Substitutions in a nanobody against a Lar family restriction alleviation protein

The surface covered by the binder consisted mainly of β-strands rich in aromatic residues, together with neighbouring loops. It belonged to a Lar family restriction alleviation protein from an unclassified Butyrivibrio, and the binder was a 122-residue nanobody. All structures and outcomes described here were computed, not measured.

Target sequence: MNVTRIEDDRLKPCPFCGEKPWLAQSYAKYGFCSSLDELPEGAEARENRGTEEDPSILWEMKTYRVKCGTSKCFGNHSQYYYLSIDEALKYWNNRV

Starting nanobody: EVQLQASGGGFVQPGGSLRLSCAASGSTSSIYAIGWFRQAPGKEREFVSAIRWKGKPYSYYADSVKGRFTISRDNSKNTVYLQMNSLRAEDTATYYCAPLYNSKYLDGVVYWGQGTQVTVSS

Predicted starting complex, target first:
């Protein structure tokens, strides 16, 4: 996955290695809609994979997860992606 | 909740064929479509194909695979298939299947599995 690094000082240090974590932004949620008017809030439209008369527009959403400062840290094994920075922070900071 | 398991990857020569399977378990009542995506090392994940899960089995393809790949479903087995023909080196990637939803089924958590590796080499 292509990942955009976001620094956020609200993140507590990694509970496994003590390093400063960062937010990884990627696109890990997808769907279709019949028109741009039906595009979900926060979704980004891509190609119409249907026809002009019967549209089916692929969309994707930005997702976020927290990654540890070191690539081998146990804290980097999460398979969950969140739809907002605040949710990612909430679940990360709710750790010892 | 739905869990999707991709399988059927392998090693194949250019011009060869493979058939991928995506088996669904758990509840499929909220799924609008099942899609295939792929990611090669150092590249962005890209859309490959999708098929609607309920109603008419409308299918969609990325331009790069039209005419070579065919998506199908067998709802009695809760499975979607991707028949890949005329494979090329640029089709080498990890292939993932994922549930696709309409806007009313948005939640704040997304899970991706490990996918299945397809390697096309001479």
């Amino acid at each position: 996955m292509n990942v955009t690094r976001i620094e956020d000082d609200r993140l507590k240090p990694c509970p496994f290695c003590g390093e400063k974590p960062w937010l990884a932004q990627s696109y890990a949620k997808y769907g279709f809609c019949s028109s741009l008017d039906e595009l979900p809030e926060g979704a980004e439209a891509r190609e119409n994979r249907g026809t002009e008369e019967d549209p089916s527009i692929l969309w994707e959403m930005k997702t976020y997860r927290v990654k540890c400062g070191t690539s081998k840290c146990f804290g980097n094994h999460s398979q969950y992606y969140y739809l907002s920075i605040d949710e990612a922070l909430k679940y990360w900071n709710n750790r010892v | 909740e739905v869990q999707l398991q991709a399988s059927g990857g392998g090693f194949v020569q250019p011009g060869g064929s493979l058939r991928l399977s995506c088996a669904a378990s758990g509840s499929t009542s909220s799924i609008y479509a099942i899609g295939w995506f792929r990611q090669a090392p150092g590249k962005e994940r890209e859309f490959v194909s999708a098929i609607r899960w309920k109603g008419k089995p409308y299918s969609y393809y990325a331009d790069s695979v039209k005419g070579r790949f065919t998506i199908s479903r067998d709802n009695s087995k809760n499975t979607v298939y991707l028949q890949m023909n005329s494979l090329r080196a640029e089709d080498t990637a990890t292939y993932y299947c994922a549930p696709l939803y309409n806007s009313k089924y948005l939640d704040g958590v997304v899970y991706w599995g490990q996918g299945t590796q397809v390697t096309v080499s001479s």

Residues were numbered sequentially along each chain, without an antibody numbering scheme. Each mutant was made from and compared with the baseline, the best design up to that point.

The first mutant combined R52V in the binding loop CDR2 with Y101Q and S103V in CDR3. The starting design had no reliable placement on the target, so the original contacts were unknown. With these substitutions in place, the binder was predicted to bind worse. Its placement also remained uncertain, leaving no structural explanation.

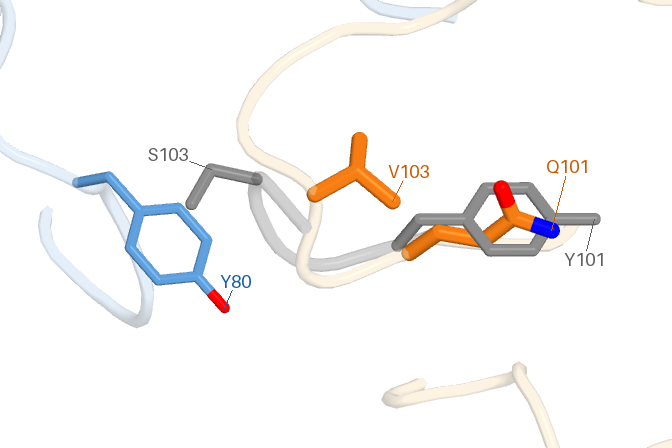
Y101Q and S103V near target Tyr80, with the old binder laid onto the new pose (old side chains gray, new ones orange, target residues blue). In every panel, a dashed line is a polar contact in that particular model; the discussion ignores those that don't recur across predictions.

P99Y replaced a CDR3 proline whose contacts were likewise unknown. This mutant was expected to bind more weakly than the baseline. No dependable complex emerged to show why, and the starting design was retained.

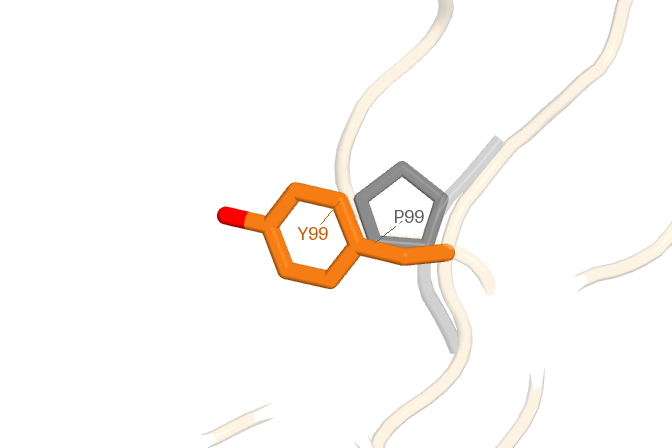
P99Y, with the old binder laid onto the new pose and no target residue close enough to draw.

N102G, D107P and G108E altered CDR3 at positions with no established partners. Predicted binding was stronger, and this mutant became the baseline. The binder now had a defined pose, in which Gly102 grazed target Phe32, Pro40 and Trp59, and Pro107 rested against target Lys29 and hydrogen-bonded to it through the backbone. Glu108 paired its backbone with that of target Leu83, despite the like charge of target Glu87 nearby. Relocating a glycine and adding a proline may have favored a suitable loop shape, but no substitution could be credited alone.

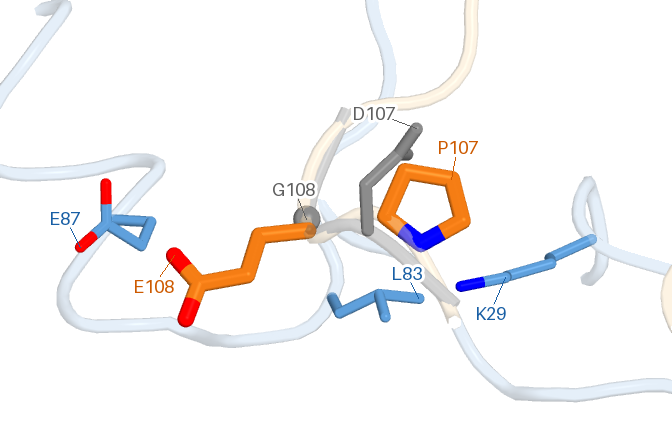
G108E and D107P with target Lys29, Leu83 and Glu87.

G102M added a long side chain where glycine had lightly touched target Phe32, Pro40 and Trp59. With methionine in place, the modelled binder plausibly bound worse. Its pose became uncertain, suggesting that this position needed glycine's small size or backbone freedom.

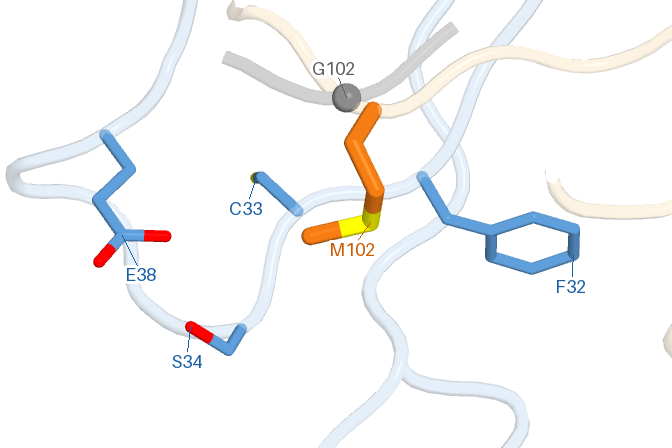
G102M with target Phe32, Cys33, Ser34 and Glu38.

A50Y, Y101W and S103Y were introduced together. Ala50 had lain against target Phe32, and Ser103 had hydrogen-bonded to the backbone of target Glu38. Tyr101 had contacted target Lys29 and Trp59 while pairing its backbone with target Tyr30 and Phe32. The mutant was expected to bind far more weakly. It could not be placed reliably, perhaps because the larger rings crowded a closely fitting region.

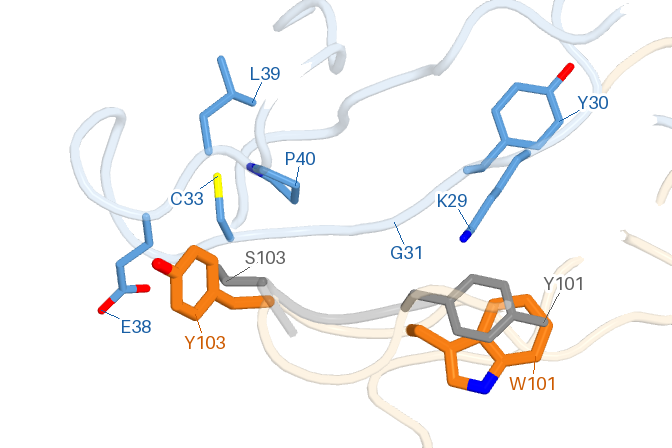
Y101W and S103Y with target residues including Lys29, Tyr30, Glu38 and Pro40.

L106T exchanged a leucine lying against target Lys29, Pro40 and Trp59 for a smaller, β-branched residue. Computed binding was far stronger than in the baseline, and the substitution was carried forward. Thr106 contacted target Lys29 and Met61. Elsewhere, binder Ala33 met target Phe32, binder Ser103 packed against target Glu38, and binder Tyr111 hydrogen-bonded to target Gln79. These scattered gains suggested that the compact threonine let the whole binder settle more closely.

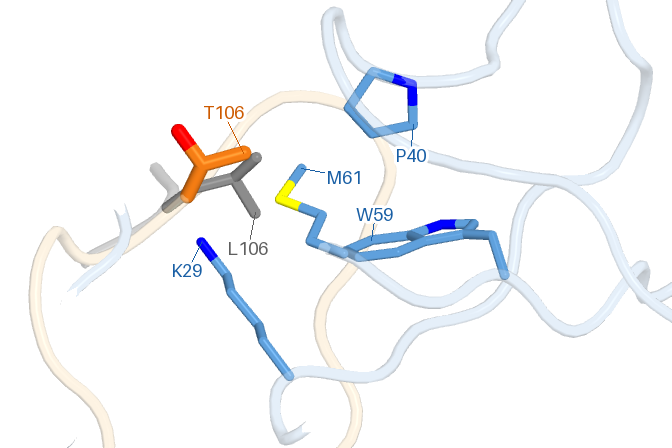
L106T with target Lys29, Pro40, Trp59 and Met61.

P107L removed the proline that had engaged target Lys29 through packing and backbone hydrogen bonding. With leucine there, the binder was predicted to bind far worse. No trustworthy pose remained, possibly because leucine added bulk while releasing the proline's restraint on the loop.

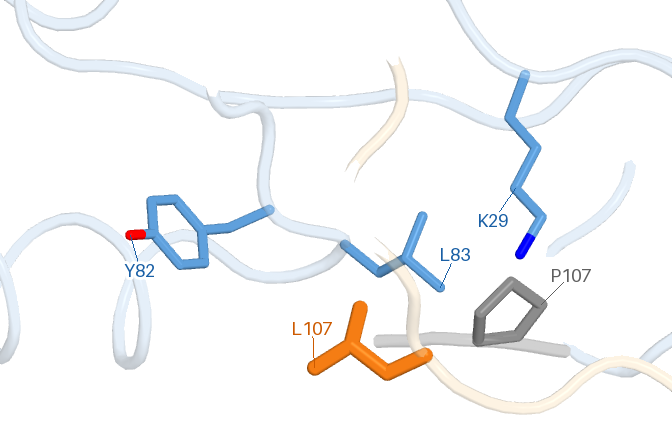
P107L with target Lys29, Tyr82 and Leu83.

The next mutant carried A33Y in CDR1 with L100T and E108N. Ala33 had touched target Phe32, Leu100 had covered target Tyr30, Gly31 and Phe32, and Glu108 had paired backbones with target Leu83. Much weaker binding was expected of this combination. Tyr33 and Asn108 kept their predecessors' contacts, whereas Thr100 hydrogen-bonded to the backbone of target Tyr30 and left Phe32. Although gains included a salt bridge from binder Arg45 to target Glu60, binder Gln3, Tyr32 and Tyr101 lost contacts with target Tyr80, Phe32 and Lys29, respectively. The new polar contacts apparently did not offset these losses.

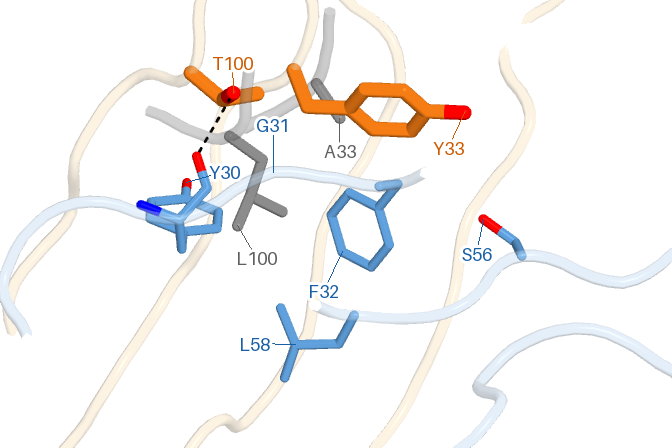
L100T and A33Y with target Tyr30, Gly31, Phe32, Ser56 and Leu58.

L100M, T106L and V109P changed the leucine over target Tyr30 to Phe32, the threonine against target Lys29 and Met61, and a valine against target Tyr80 and Tyr82. Predicted binding was weaker than in the baseline. Met100 and Pro109 kept the same partners, while Leu106 returned to target Pro40 and Trp59 and hydrogen-bonded through its backbone to target Lys29. Backbone hydrogen bonds from binder Glu108 and Trp112 to target Leu83 and Gln79 disappeared. Undoing the favorable L106T may have contributed.

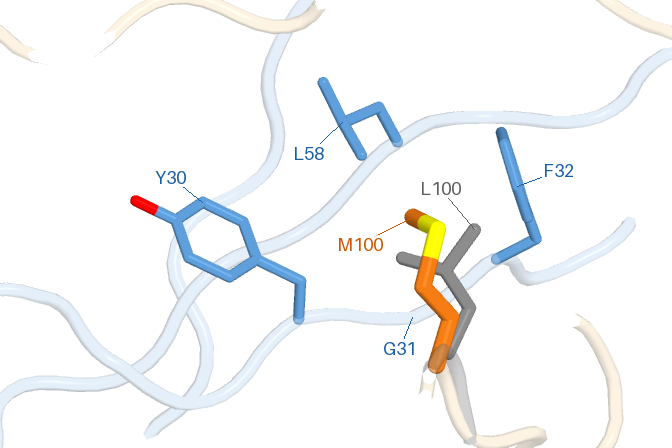
L100M with target Tyr30, Gly31, Phe32 and Leu58.

P107S put a small polar residue in place of the proline beside target Lys29. With serine in place, the binder was predicted to bind much worse. Backbone hydrogen bonding to that lysine survived, but the packing did not, and binder Phe47 parted from target Phe32. In this version of the loop, the proline ring probably supplied useful contact and rigidity.

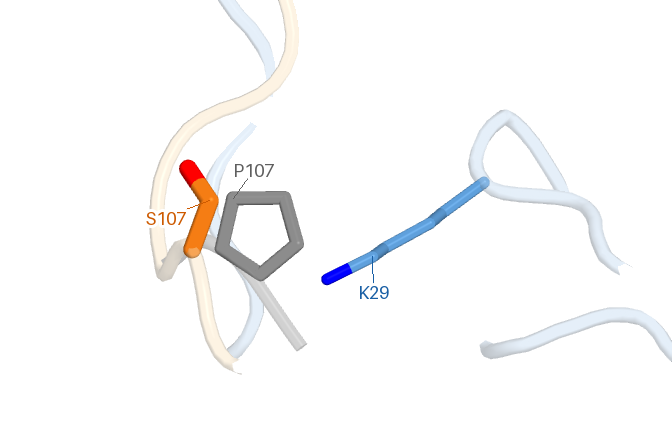
P107S with target Lys29.

Y105R, P107M and Y111K followed. Tyr105 had had no consistent partner, Pro107 had engaged target Lys29, and Tyr111 had lain against target Gln79 and Tyr80, hydrogen-bonding to the former. The mutant was expected to bind far less tightly. Arg105 and Met107 only brushed the target. Lys111 preserved the packing without the hydrogen bond, and binder Gln3 and Trp112 lost their hydrogen bonds to target Tyr80 and Gln79, suggesting that this edge of the interface had loosened.

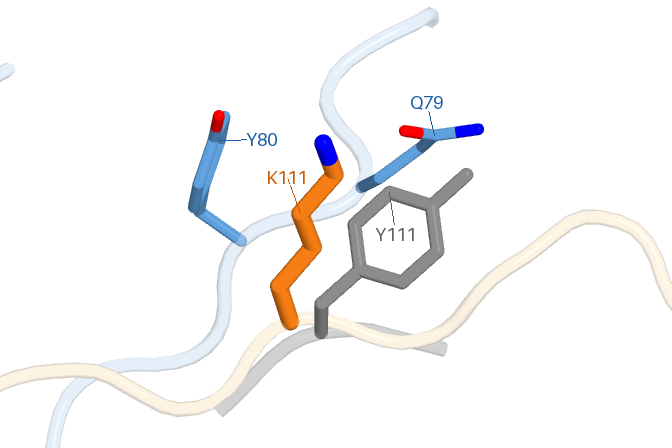
Y111K with target Gln79 and Tyr80.

P99I, Y105G and V109M replaced a proline skimming target Tyr30, the unengaged tyrosine, and the valine against target Tyr80 and Tyr82. Computed binding was far weaker than in the baseline. Without a reliable pose, the contacts offered no explanation, although losing a proline and gaining a glycine could have made CDR3 too flexible.

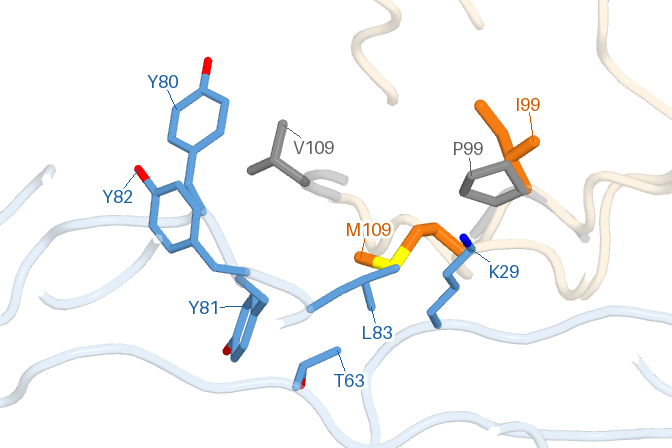
V109M and P99I laid onto the earlier design's pose, with target residues including Lys29, Tyr80 and Tyr82.

L100Y, Y101A and E108V altered the residues lying along target Tyr30 to Phe32 and the one paired with target Leu83. With these in place, the binder was predicted to bind far worse. Its position was unresolved. Enlarging residue 100 or removing the ring that had met target Lys29 and Trp59 could each have disrupted the fit.

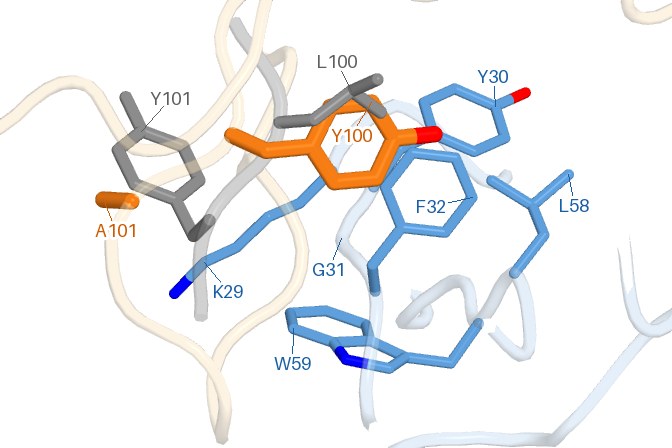
L100Y and Y101A laid onto the earlier design's pose, with target Lys29 to Phe32, Leu58 and Trp59.

P99L changed only the proline in marginal contact with target Tyr30. This mutant was expected to bind much more weakly than the baseline. Leu99 found no steady partner, and the binder shifted, its Glu44 leaving target Asn2 for Val3, Arg65 and Lys67. Binder Gln3 and Gln39 also lost contacts. The proline therefore seemed to matter more for loop shape than for direct contact.

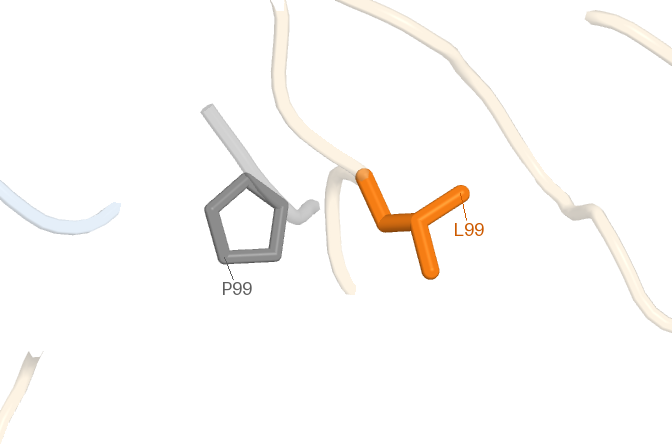
P99L, with no target residue close enough to draw.

G102D, T106L and E108G replaced the glycine near target Phe32, Pro40 and Trp59, the threonine against target Lys29 and Met61, and the glutamate paired with target Leu83. Predicted binding was far weaker. No pose could be assigned with confidence. The result was consistent with earlier preferences for Gly102 and Thr106, but isolated neither.

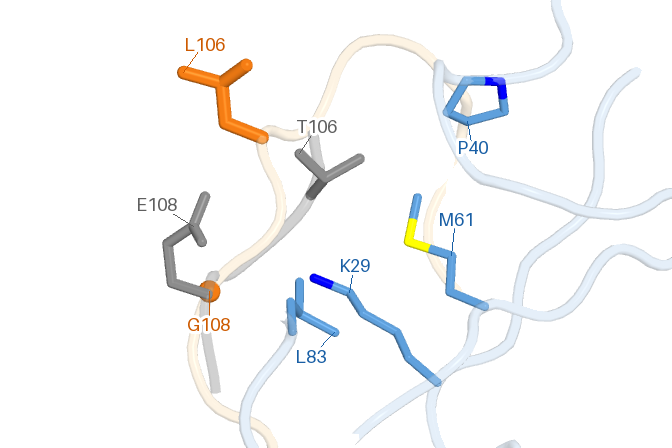
T106L and E108G with target Lys29, Pro40, Met61 and Leu83.

Y58Q in CDR2 was combined with P107S and V109P. Tyr58 had made no lasting contact, Pro107 had engaged target Lys29, and Val109 had rested on target Tyr80 and Tyr82. With these substitutions in place, the binder was predicted to bind better, and it became the baseline. Gln58 remained unengaged, Ser107 grazed target Lys29, Leu83 and Glu87, and Pro109 lay against target Tyr82. The backbones of binder Tyr105 and Glu108 now hydrogen-bonded to target Lys29, and binder Thr106 reached target Trp59, while the pairing with target Leu83 and packing against target Glu38 were lost. Because P107S alone had been strongly unfavorable, its effect depended on context. Pro109 may have restored rigidity in a rearranged loop, although that was not tested separately.

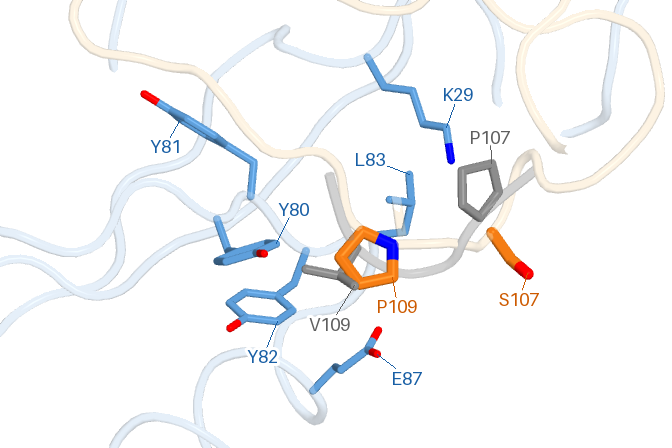
V109P and P107S with target Lys29, Tyr80 to Leu83, and Glu87.

This mutant was the best design overall and was predicted to bind far better than the start, with a confidently modelled interface. It carried Y58Q, N102G, L106T, D107S, G108E and V109P.

Final nanobody: EVQLQASGGGFVQPGGSLRLSCAASGSTSSIYAIGWFRQAPGKEREFVSAIRWKGKPQSYYADSVKGRFTISRDNSKNTVYLQMNSLRAEDTATYYCAPLYGSKYTSEPVYWGQGTQVTVSS

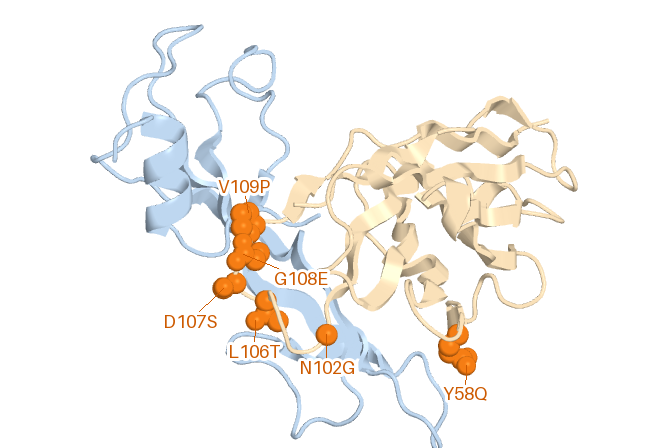
The final complex, with the target pale blue, the binder pale orange and side chains that differ from the start as orange spheres.

Overall, the predictions favored a binder that paired its backbone with the target's strands and covered their aromatic side chains. Hydrophobic Leu100 and aromatic Tyr101 of the binder lay along target Lys29 to Phe32, while binder Pro109, Val110, Tyr111 and Trp112 supplied nonpolar packing and backbone hydrogen bonds along target Gln79 to Tyr82. Binder Tyr32, Phe47 and Tyr60, with the small Ala33 and Ala50, surrounded target Phe32. Target Lys29 was met by the CDR3 backbone, whose carbonyl oxygens suit a charged amino group.

Within CDR3, the predictions favored proline at 99, glycine at 102, compact threonine at 106, and proline at either 107 or, in the final combination, 109. They disfavored larger residues at 99 or 102, leucine at 106, and replacing Pro107 on its own. Bulkier rings at 33, 50, 100, 101 and 103 also appeared best avoided, although these were tried only alongside other substitutions.